Substitutions in an antibody Fv against a YCII-related domain-containing protein

The starting design was an antibody Fv modelled against a mostly helical patch of a YCII-related domain-containing protein from Actinomycetaceae. All structures and binding outcomes here are computed predictions, with no experimental measurements behind them.

Target sequence: MSTFAVIYTYDPAQTALTTEVRPRHREFLKMLFDKGALKASGPMAGGRALIVVDAESENKARELLADDPFNKAGVLANVEIAEWTVIYGPWA

Starting design: VH: EVQLVQSGAEVKKPGESLRISCKGSGYTFTDFYIEWVRQMPGKGLEWMGDIYPFDSETNYSPSFQGHVTISADKSISTAYLQWSSLKASDTAMYYCARGGEDTGKSFAYWGQGTLVTVSS VL: DIVMTQTPLSLPVTPGEPASISCKSSQSLLNKKDGINYVTWYLQKPGQSPQLLIYWASNRFSGVPDRFSGSGSGTDFTLKISRVEAEDVGVYYCQNTLYLPLTFGQGTKLEIK

Structure prediction before any mutation:
């Protein structure tokens, strides 16, 4: 089990659809948070969001987020995933 | 159960400021965008903009950007539409609206409207 | 901005007969990624706030009678009423929900003749 930092970059041409879907996306993340798989999430400057999850591998982290309504609607221009070794933090 | 209750009708003069309100009840206020829609007398509907009360993200129609301010106070489940300087052309009915649980930007719930009359 | 063009703008109907309202968008409102057409229909009865009828081109909102149906894809959308009732009087609006600004059609006034 490892911690992964996931960065979403929104497609600015899809802003209307992003606002359409955002409440369902937050409900999806809330379910992951309540199950303990999601550690943190929030918007970042520059039309991005950070999502921190625990998964057994990068592929499992991608699978965990595959059902995100944002992915299904196609509003993300890019998704970056990297294993993150947490040295200091409340969930270390 | 879900209700959007707007502030009462307003009669104003050009150049005056105004803030009208939309109070949401029967649901978690921060879970949904609040939309503002204008209807000029005898005319159709115009989307003005929205706010997501969770983080105050706002979007404006270009026709209204810089002319109105959309805000929210999530501690009292209330969204606001505000003018710093009204014009006679602002005379209209103003609605707030919210999408349904699974309808997104298809507005399932509407406030009763606030009539704003701006005349000298 | 997406222009939503409704026809007809005025629609006199005899009770019990069908009605059909066309809405044409200046650009496609089909999101190819999810297969959804982001078009909404509202009814505004005299003196009332708008009420949601159809979302995503063809889904009836809860409580809407099944005599109302929506169809279409891409740029051409239709609202049909299979048998008009007196309570259906009002102005019908289509709306783009795929692109900002969200835009409405001019409205179709349905009247009993």
């Amino acid at each position: 089990m490892s911690t992964f930092a996931v960065i979403y970059t929104y497609d600015p041409a899809q802003t209307a659809l992003t606002t359409e879907v955002r409440p369902r996306h937050r409900e999806f993340l809330k379910m992951l948070f309540d199950k303990g798989a999601l550690k943190a999430s929030g918007p970042m400057a520059g039309g991005r969001a950070l999502i921190v999850v625990d998964a057994e591998s990068e592929n499992k982290a991608r699978e965990l987020l595959a059902d995100d309504p944002f992915n299904k609607a196609g509003v993300l221009a890019n998704v970056e995933i990297a294993e993150w070794t947490v040295i200091y933090g409340p969930w270390a | 159960e879900v209700q959007l209750v707007q502030s009462g009708a307003e009669v104003k003069k050009p150049g005056e400021s105004l803030r009208i309100s939309c109070k949401g009840s029967g649901y978690t206020f921060t879970d949904f965008y609040i939309e503002w829609v204008r209807q000029m007398p005898g005319k159709g509907l115009e989307w003005m903009g929205d706010i997501y009360p969770f983080d105050s993200e706002t979007n404006y129609s270009p026709s209204f950007q810089g002319h109105v301010t959309i805000s929210a106070d999530k501690s009292i489940s209330t969204a606001y539409l505000q003018w710093s300087s009204l014009k006679a052309s602002d005379t209209a009915m103003y609605y707030c609206a919210r999408g349904g649980e699974d309808t997104g930007k298809s507005f399932a719930y509407w406030g009763q409207g606030t009539l704003v009359t701006v005349s000298s | 901005d997406i222009v939503m063009t409704q026809t007809p703008l005025s629609l006199p109907v005899t009770p019990g007969e069908p009605a059909s309202i066309s809405c044409k968008s200046s650009q496609s409102l089909l999101n190819k990624k999810d297969g959804i057409n982001y078009v909404t229909w509202y009814l505004q009865k005299p003196g009332q706030s708008p009420q949601l009828l159809i979302y995503w081109a063809s889904n009836r909102f809860s409580g809407v009678p099944d005599r109302f149906s929506g169809s279409g894809s891409g740029t051409d959308f239709t609202l049909k009423i299979s048998r008009v009732e007196a309570e259906d009087v009002g102005v019908y609006y289509c709306q783009n929900t795929l692109y900002l600004p969200l835009t409405f059609g001019q409205g179709t006034k349905l009247e009993i003749k």

Residues are numbered sequentially along each chain, not by an antibody numbering scheme. Heavy-chain Y33, Y52 and E57 gathered around target R22, with Y33 also reaching target T19 and P23. Heavy-chain F54 rested on target R26, and heavy-chain K105 lay along target T19 and E20. In the light chain, Y38, L98 and L100 covered target T15, A16, L17 and E20 between them, W56 hydrogen-bonded to target E20, and N31 and K33 met target A73 and G74. Each trial was made from, and compared with, the best design so far, called the baseline.

Trial 1. The predicted verdict on heavy-chain T103S was improved binding. In CDR-H3, the threonine had only grazed target E20, whereas the serine hydrogen-bonded to it. The neighbouring backbone engaged too: heavy-chain G104 formed hydrogen bonds with target E20, and heavy-chain D102 with target R24, although heavy-chain Y33 lost contact with target P23. Removing the methyl group while keeping the hydroxyl probably let the loop settle closer to the helix. S103 entered the baseline.

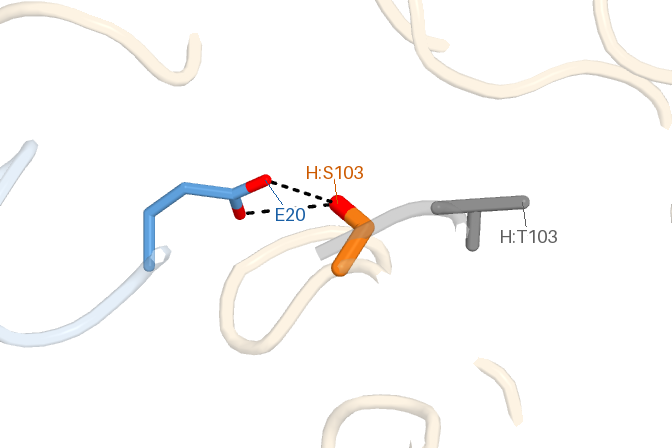
Heavy-chain T103S beside target E20, with the old side chain in gray, the new one in orange and the target's residues in blue. Only one of the repeated predictions is pictured each time, with dashes for its possible hydrogen bonds; the text goes by what most predictions agree on, which may be fewer bonds.

Trial 2. For binding to the target, heavy-chain N59A with light-chain N31I was predicted to be detrimental. Heavy-chain N59, in CDR-H2, had made only marginal contact with target T15, and the alanine made no consistent contact. In CDR-L1, light-chain N31 gave up a hydrogen bond to the backbone of target A73, and the isoleucine leaned on target L17 instead. Light-chain K33 picked up contacts with target N71 and K72. The lost hydrogen bond was a plausible cause, but this trial could not separate the two substitutions. Neither was kept.

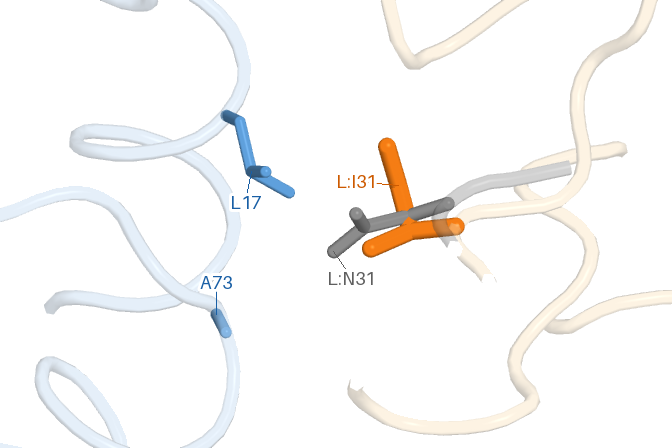
Light-chain N31I with target L17 and A73.

Trial 3. Heavy-chain S103I was evaluated for its effect on binding, and the computed call was strongly unfavorable. The variant could not be placed reliably on the target, so its contacts were unknown. Isoleucine has no hydroxyl to offer target E20 and, like the original threonine, branches next to the backbone. The three residues tried here suggested a tight, polar site. The serine stayed.

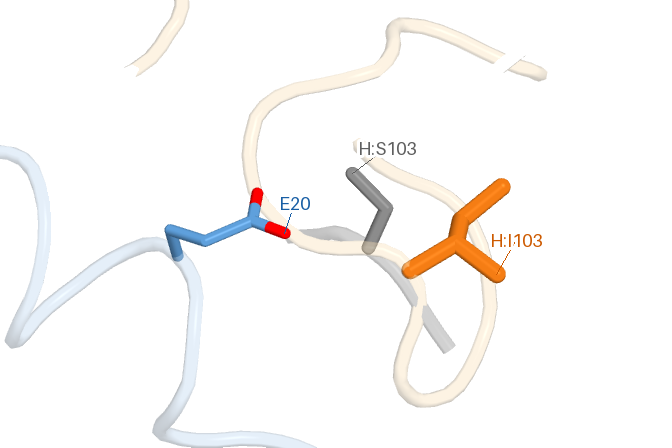
Heavy-chain S103I near target E20, with the variant laid onto the earlier design's pose.

Trial 4. Heavy-chain D31G yielded a binder predicted to be about equivalent to the baseline. The CDR-H1 aspartate had lain against target R26 and hydrogen-bonded to it through its backbone, while the glycine only brushed it. That contact apparently contributed little at this stage, perhaps because it lay at the edge of the interface. D31 was retained.

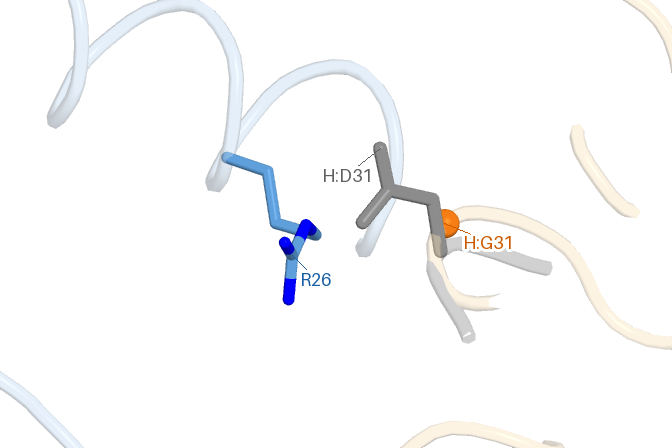
Heavy-chain D31G with target R26.

Trial 5. When light-chain D34E was introduced into the baseline, predicted binding held steady. Both acids touched target A73 from CDR-L1, and the longer glutamate also reached target R24 to form a salt bridge. An ion pair between flexible side chains may return little more than it costs to order them and strip away their water, which could explain the lack of gain. The substitution was not adopted.

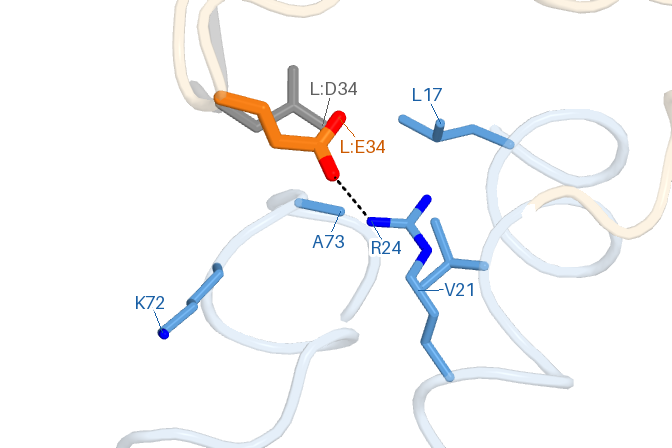
Light-chain D34E with target L17, V21, R24, K72 and A73.

Trial 6. Following heavy-chain D102G and light-chain L100F, the target was expected to be bound better than by the baseline. Heavy-chain position 102 kept its backbone hydrogen bond to target R24, which needed no side chain. In CDR-L3, the phenylalanine sat against target T15 and A16 just as the leucine had. The contacts therefore did not explain the gain. The ring may have covered those small residues more fully, or the glycine may have eased the CDR-H3 conformation, but neither substitution was tested alone. Both were carried forward.

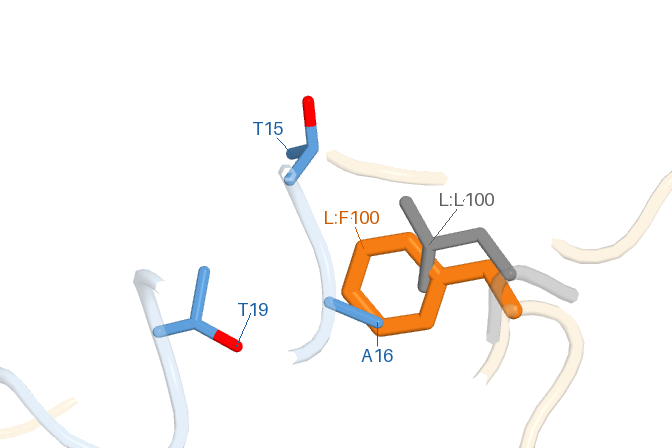
Light-chain L100F with target T15, A16 and T19.

Trial 7. The predicted verdict on light-chain N31V was reduced binding. Like the isoleucine of trial 2, the valine exchanged the hydrogen bond to the backbone of target A73 for contact with target L17, and light-chain K33 again engaged target N71 and K72. Further away, heavy-chain S103 lost its hydrogen bond to target E20, heavy-chain F32 left target P23, and heavy-chain F54 moved from target P43 to R26. This single substitution suggested that the asparagine helped position the whole Fv in a way that a nonpolar contact could not. N31 stayed.

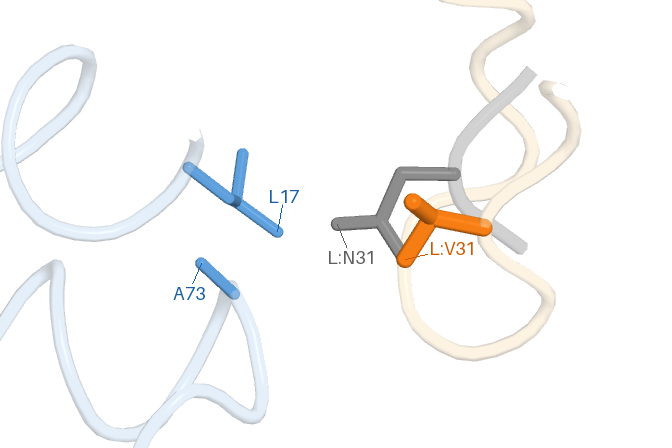
Light-chain N31V with target L17 and A73.

Trial 8. For binding to the target, heavy-chain Y33D was predicted to be beneficial. The CDR-H1 tyrosine had rested against target T19 and hydrogen-bonded to target R22. The aspartate gave up the T19 contact and formed a salt bridge with R22. A short acid facing the arginine's positive charge seemed to be worth more here than the surface covered by the ring. D33 joined the baseline.

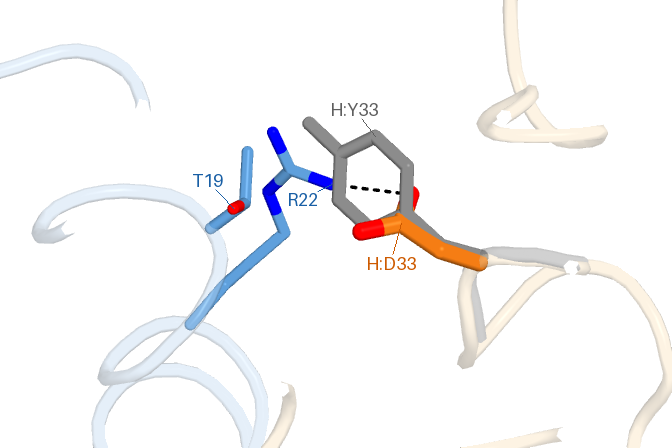
Heavy-chain Y33D with target T19 and R22.

Trial 9. Heavy-chain F32I, G102Y and K105L were evaluated together, and the computed call was neutral. The isoleucine at 32 kept little of the phenylalanine's contact with target P23. The tyrosine at 102 made the same backbone hydrogen bond to target R24 as glycine and aspartate had. The leucine at 105 preserved the lysine's contacts with target T19 and E20, including the backbone hydrogen bond, and added target A16. Heavy-chain D33 also came against target T19. Small gains and losses may have cancelled, and none of the three was kept.

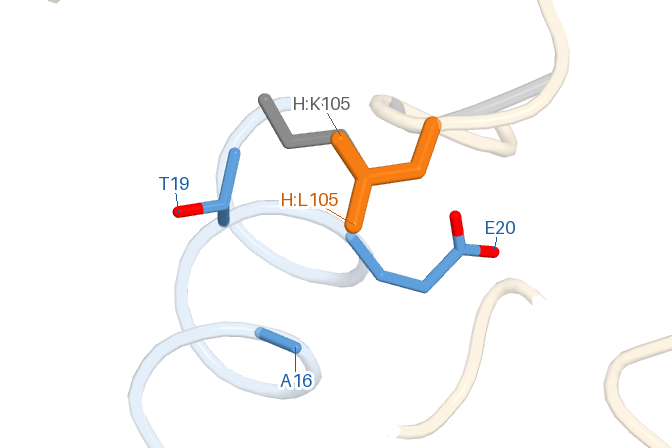
Heavy-chain K105L with target A16, T19 and E20.

Trial 10. Heavy-chain F54D, applied to the baseline, yielded about the same predicted binding. The CDR-H2 phenylalanine had been lying on target P43. The aspartate lost that contact and only skimmed target R26, without forming a salt bridge. The ring thus appeared dispensable, but the acid offered no clear advantage in its place. The baseline was unchanged.

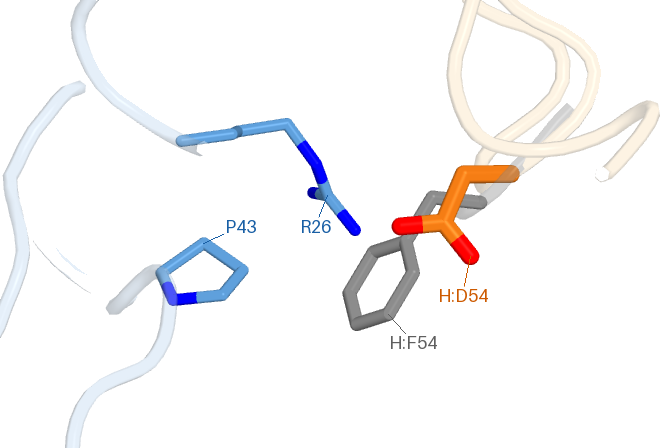
Heavy-chain F54D with target R26 and P43.

Trial 11. When light-chain Y99H and F100I were introduced, predicted binding declined sharply. No dependable model of the complex emerged. In the baseline, light-chain Y99 had scarcely reached target A16, while F100 covered target T15 and A16. A branched isoleucine may have fitted that surface poorly, or the histidine may have disturbed CDR-L3, but the loss could not be assigned to either. Both were discarded.

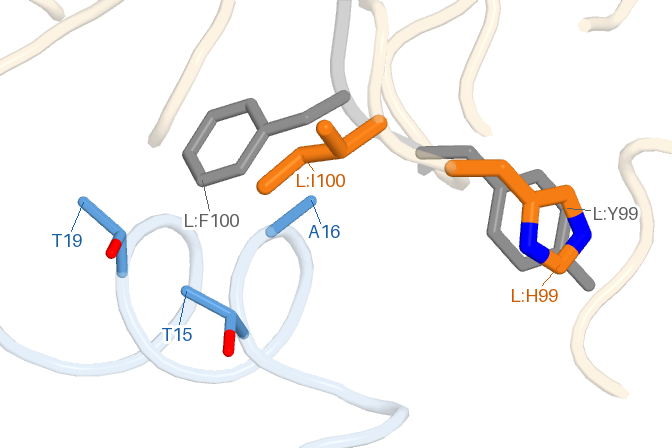
Light-chain F100I and Y99H with target T15, A16 and T19.

Trial 12. Following heavy-chain F54D and K105H with light-chain T97I, the target was expected to be bound better than by the baseline. The histidine kept the lysine's contacts with target T19 and E20 and added hydrogen bonds to T19 and to the backbone of target A16. This time heavy-chain D54, in leaving target P43, formed a salt bridge with target R26. Light-chain position 97, in CDR-L3, remained on the fringe of target E20. Elsewhere, heavy-chain E57 regained its salt bridge with target R22, and light-chain Y38 hydrogen-bonded to target R24. Since F54D alone had been neutral, the gain apparently required at least one of its companions. The histidine's new bonds made it an attractive explanation, though it was never isolated. All three were carried forward.

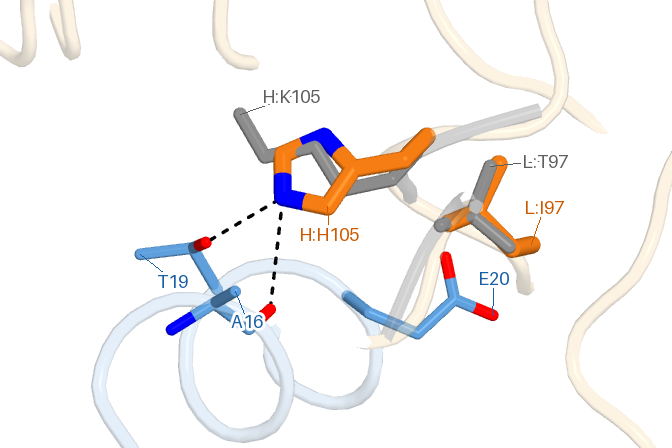
Heavy-chain K105H and light-chain T97I with target A16, T19 and E20.

Trial 13. The predicted verdict on light-chain N31F, W56E and F100Y was greatly reduced binding. The variant found no convincing position on the target, so only the old contacts offered clues. N31F removed the amide that had bonded to the backbone of target A73. W56E, in CDR-L2, removed a ring that had lain against target R24 and hydrogen-bonded to target E20, and put a negative charge where it could repel that glutamate. F100Y added a hydroxyl near target T15 and A16. Any of these could have contributed, and none was kept.

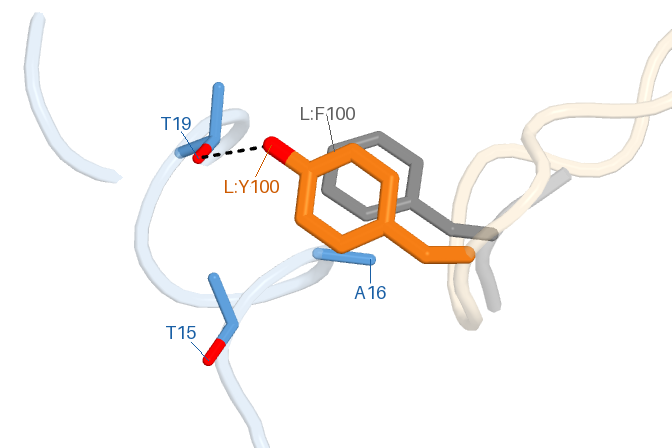
Light-chain F100Y with target T15, A16 and T19.

Trial 14. For binding to the target, light-chain D34Y was predicted to be strongly detrimental. The aspartate had touched only target A73, whereas the tyrosine spread over target R24, K72 and A73 and hydrogen-bonded to R24. Meanwhile, light-chain Y38 lost its own hydrogen bond to that arginine. The contacts did not readily account for so large a drop. Because glutamate had been tolerated in trial 5, the likely problem was the ring's bulk or the loss of negative charge beside two basic target residues. D34 stayed.

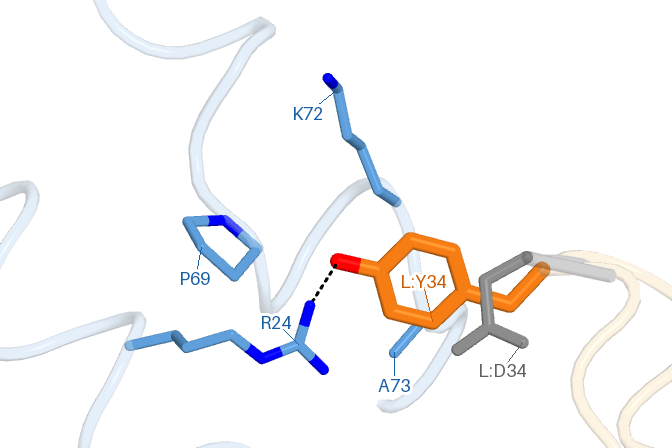
Light-chain D34Y with target R24, P69, K72 and A73.

Trial 15. Heavy-chain G104H with light-chain K33H and F100Y was evaluated, and the computed call was strongly unfavorable. The histidine at heavy-chain 104 touched target P23 and still bonded to target E20, but lost the glycine's backbone-to-backbone hydrogen bond with that residue. Light-chain H33 still met target A73 and G74, and light-chain Y100 still met target T15 and A16. Heavy-chain H105 gained packing against target A16, but CDR-H1 lost the salt bridges from D31 to target R26 and from D33 to target R22, along with the contact of F32 with target P23. A side chain at 104 may have wedged the heavy chain away from the helix, although the light-chain substitutions could not be ruled out. The baseline was retained.

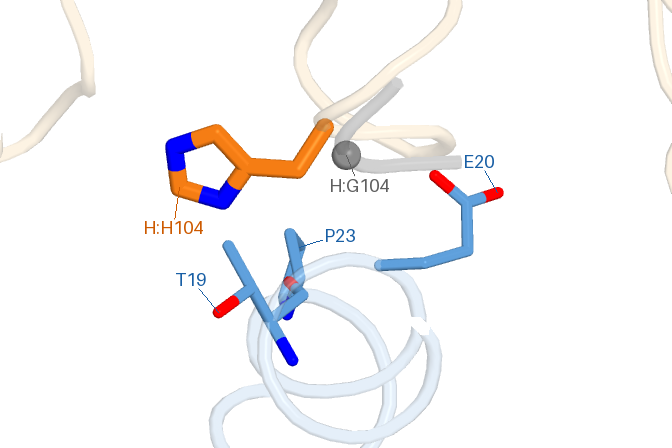
Heavy-chain G104H with target T19, E20 and P23.

The best design overall came from trial 12. It carried heavy-chain Y33D, F54D, D102G, T103S and K105H with light-chain T97I and L100F. It was predicted to bind far better than the starting design, and its interface was modelled with confidence.

Final design: VH: EVQLVQSGAEVKKPGESLRISCKGSGYTFTDFDIEWVRQMPGKGLEWMGDIYPDDSETNYSPSFQGHVTISADKSISTAYLQWSSLKASDTAMYYCARGGEGSGHSFAYWGQGTLVTVSS VL: DIVMTQTPLSLPVTPGEPASISCKSSQSLLNKKDGINYVTWYLQKPGQSPQLLIYWASNRFSGVPDRFSGSGSGTDFTLKISRVEAEDVGVYYCQNILYFPLTFGQGTKLEIK

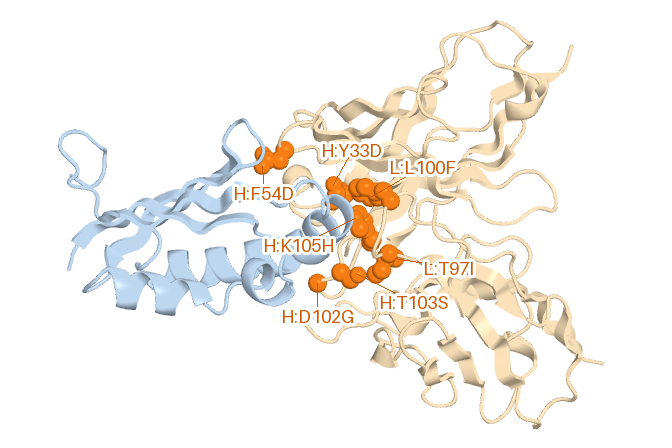
The whole final complex, with the target in pale blue, the binder in pale orange and the side chains that differ from the start as orange spheres.

The predictions favored a CDR-H3 that fitted closely against the helix around target E20. Serine at heavy-chain 103 had direct support from single substitutions. Glycine at 104 and a hydrogen-bonding histidine at 105 completed that arrangement, though the evidence for them came from combined trials. Heavy-chain 102 bound target R24 through its backbone with every side chain tried.

They also favored acids facing target R22 and R26. Aspartate at heavy-chain 33 was the clearest case and shared R22 with heavy-chain E57, while heavy-chain D31 and D54 paired with R26 but showed no individual benefit when tested. On the light chain, the preferred set was an asparagine at 31 for the backbone of target A73, an acid at 34, aromatic Y38 and W56 around target E20 and R24, and nonpolar L98 and F100 over target T15 to L17.

The substitutions to avoid, by these predictions, were branched side chains at heavy-chain 103, nonpolar replacements for light-chain N31, and tyrosine at light-chain 34. Heavy-chain G104H and light-chain K33H, W56E, Y99H, F100I and F100Y appeared only in combinations that fared badly, so they remained suspects. Extra contacts alone did not ensure better predicted binding, particularly when they came at the expense of existing hydrogen bonds.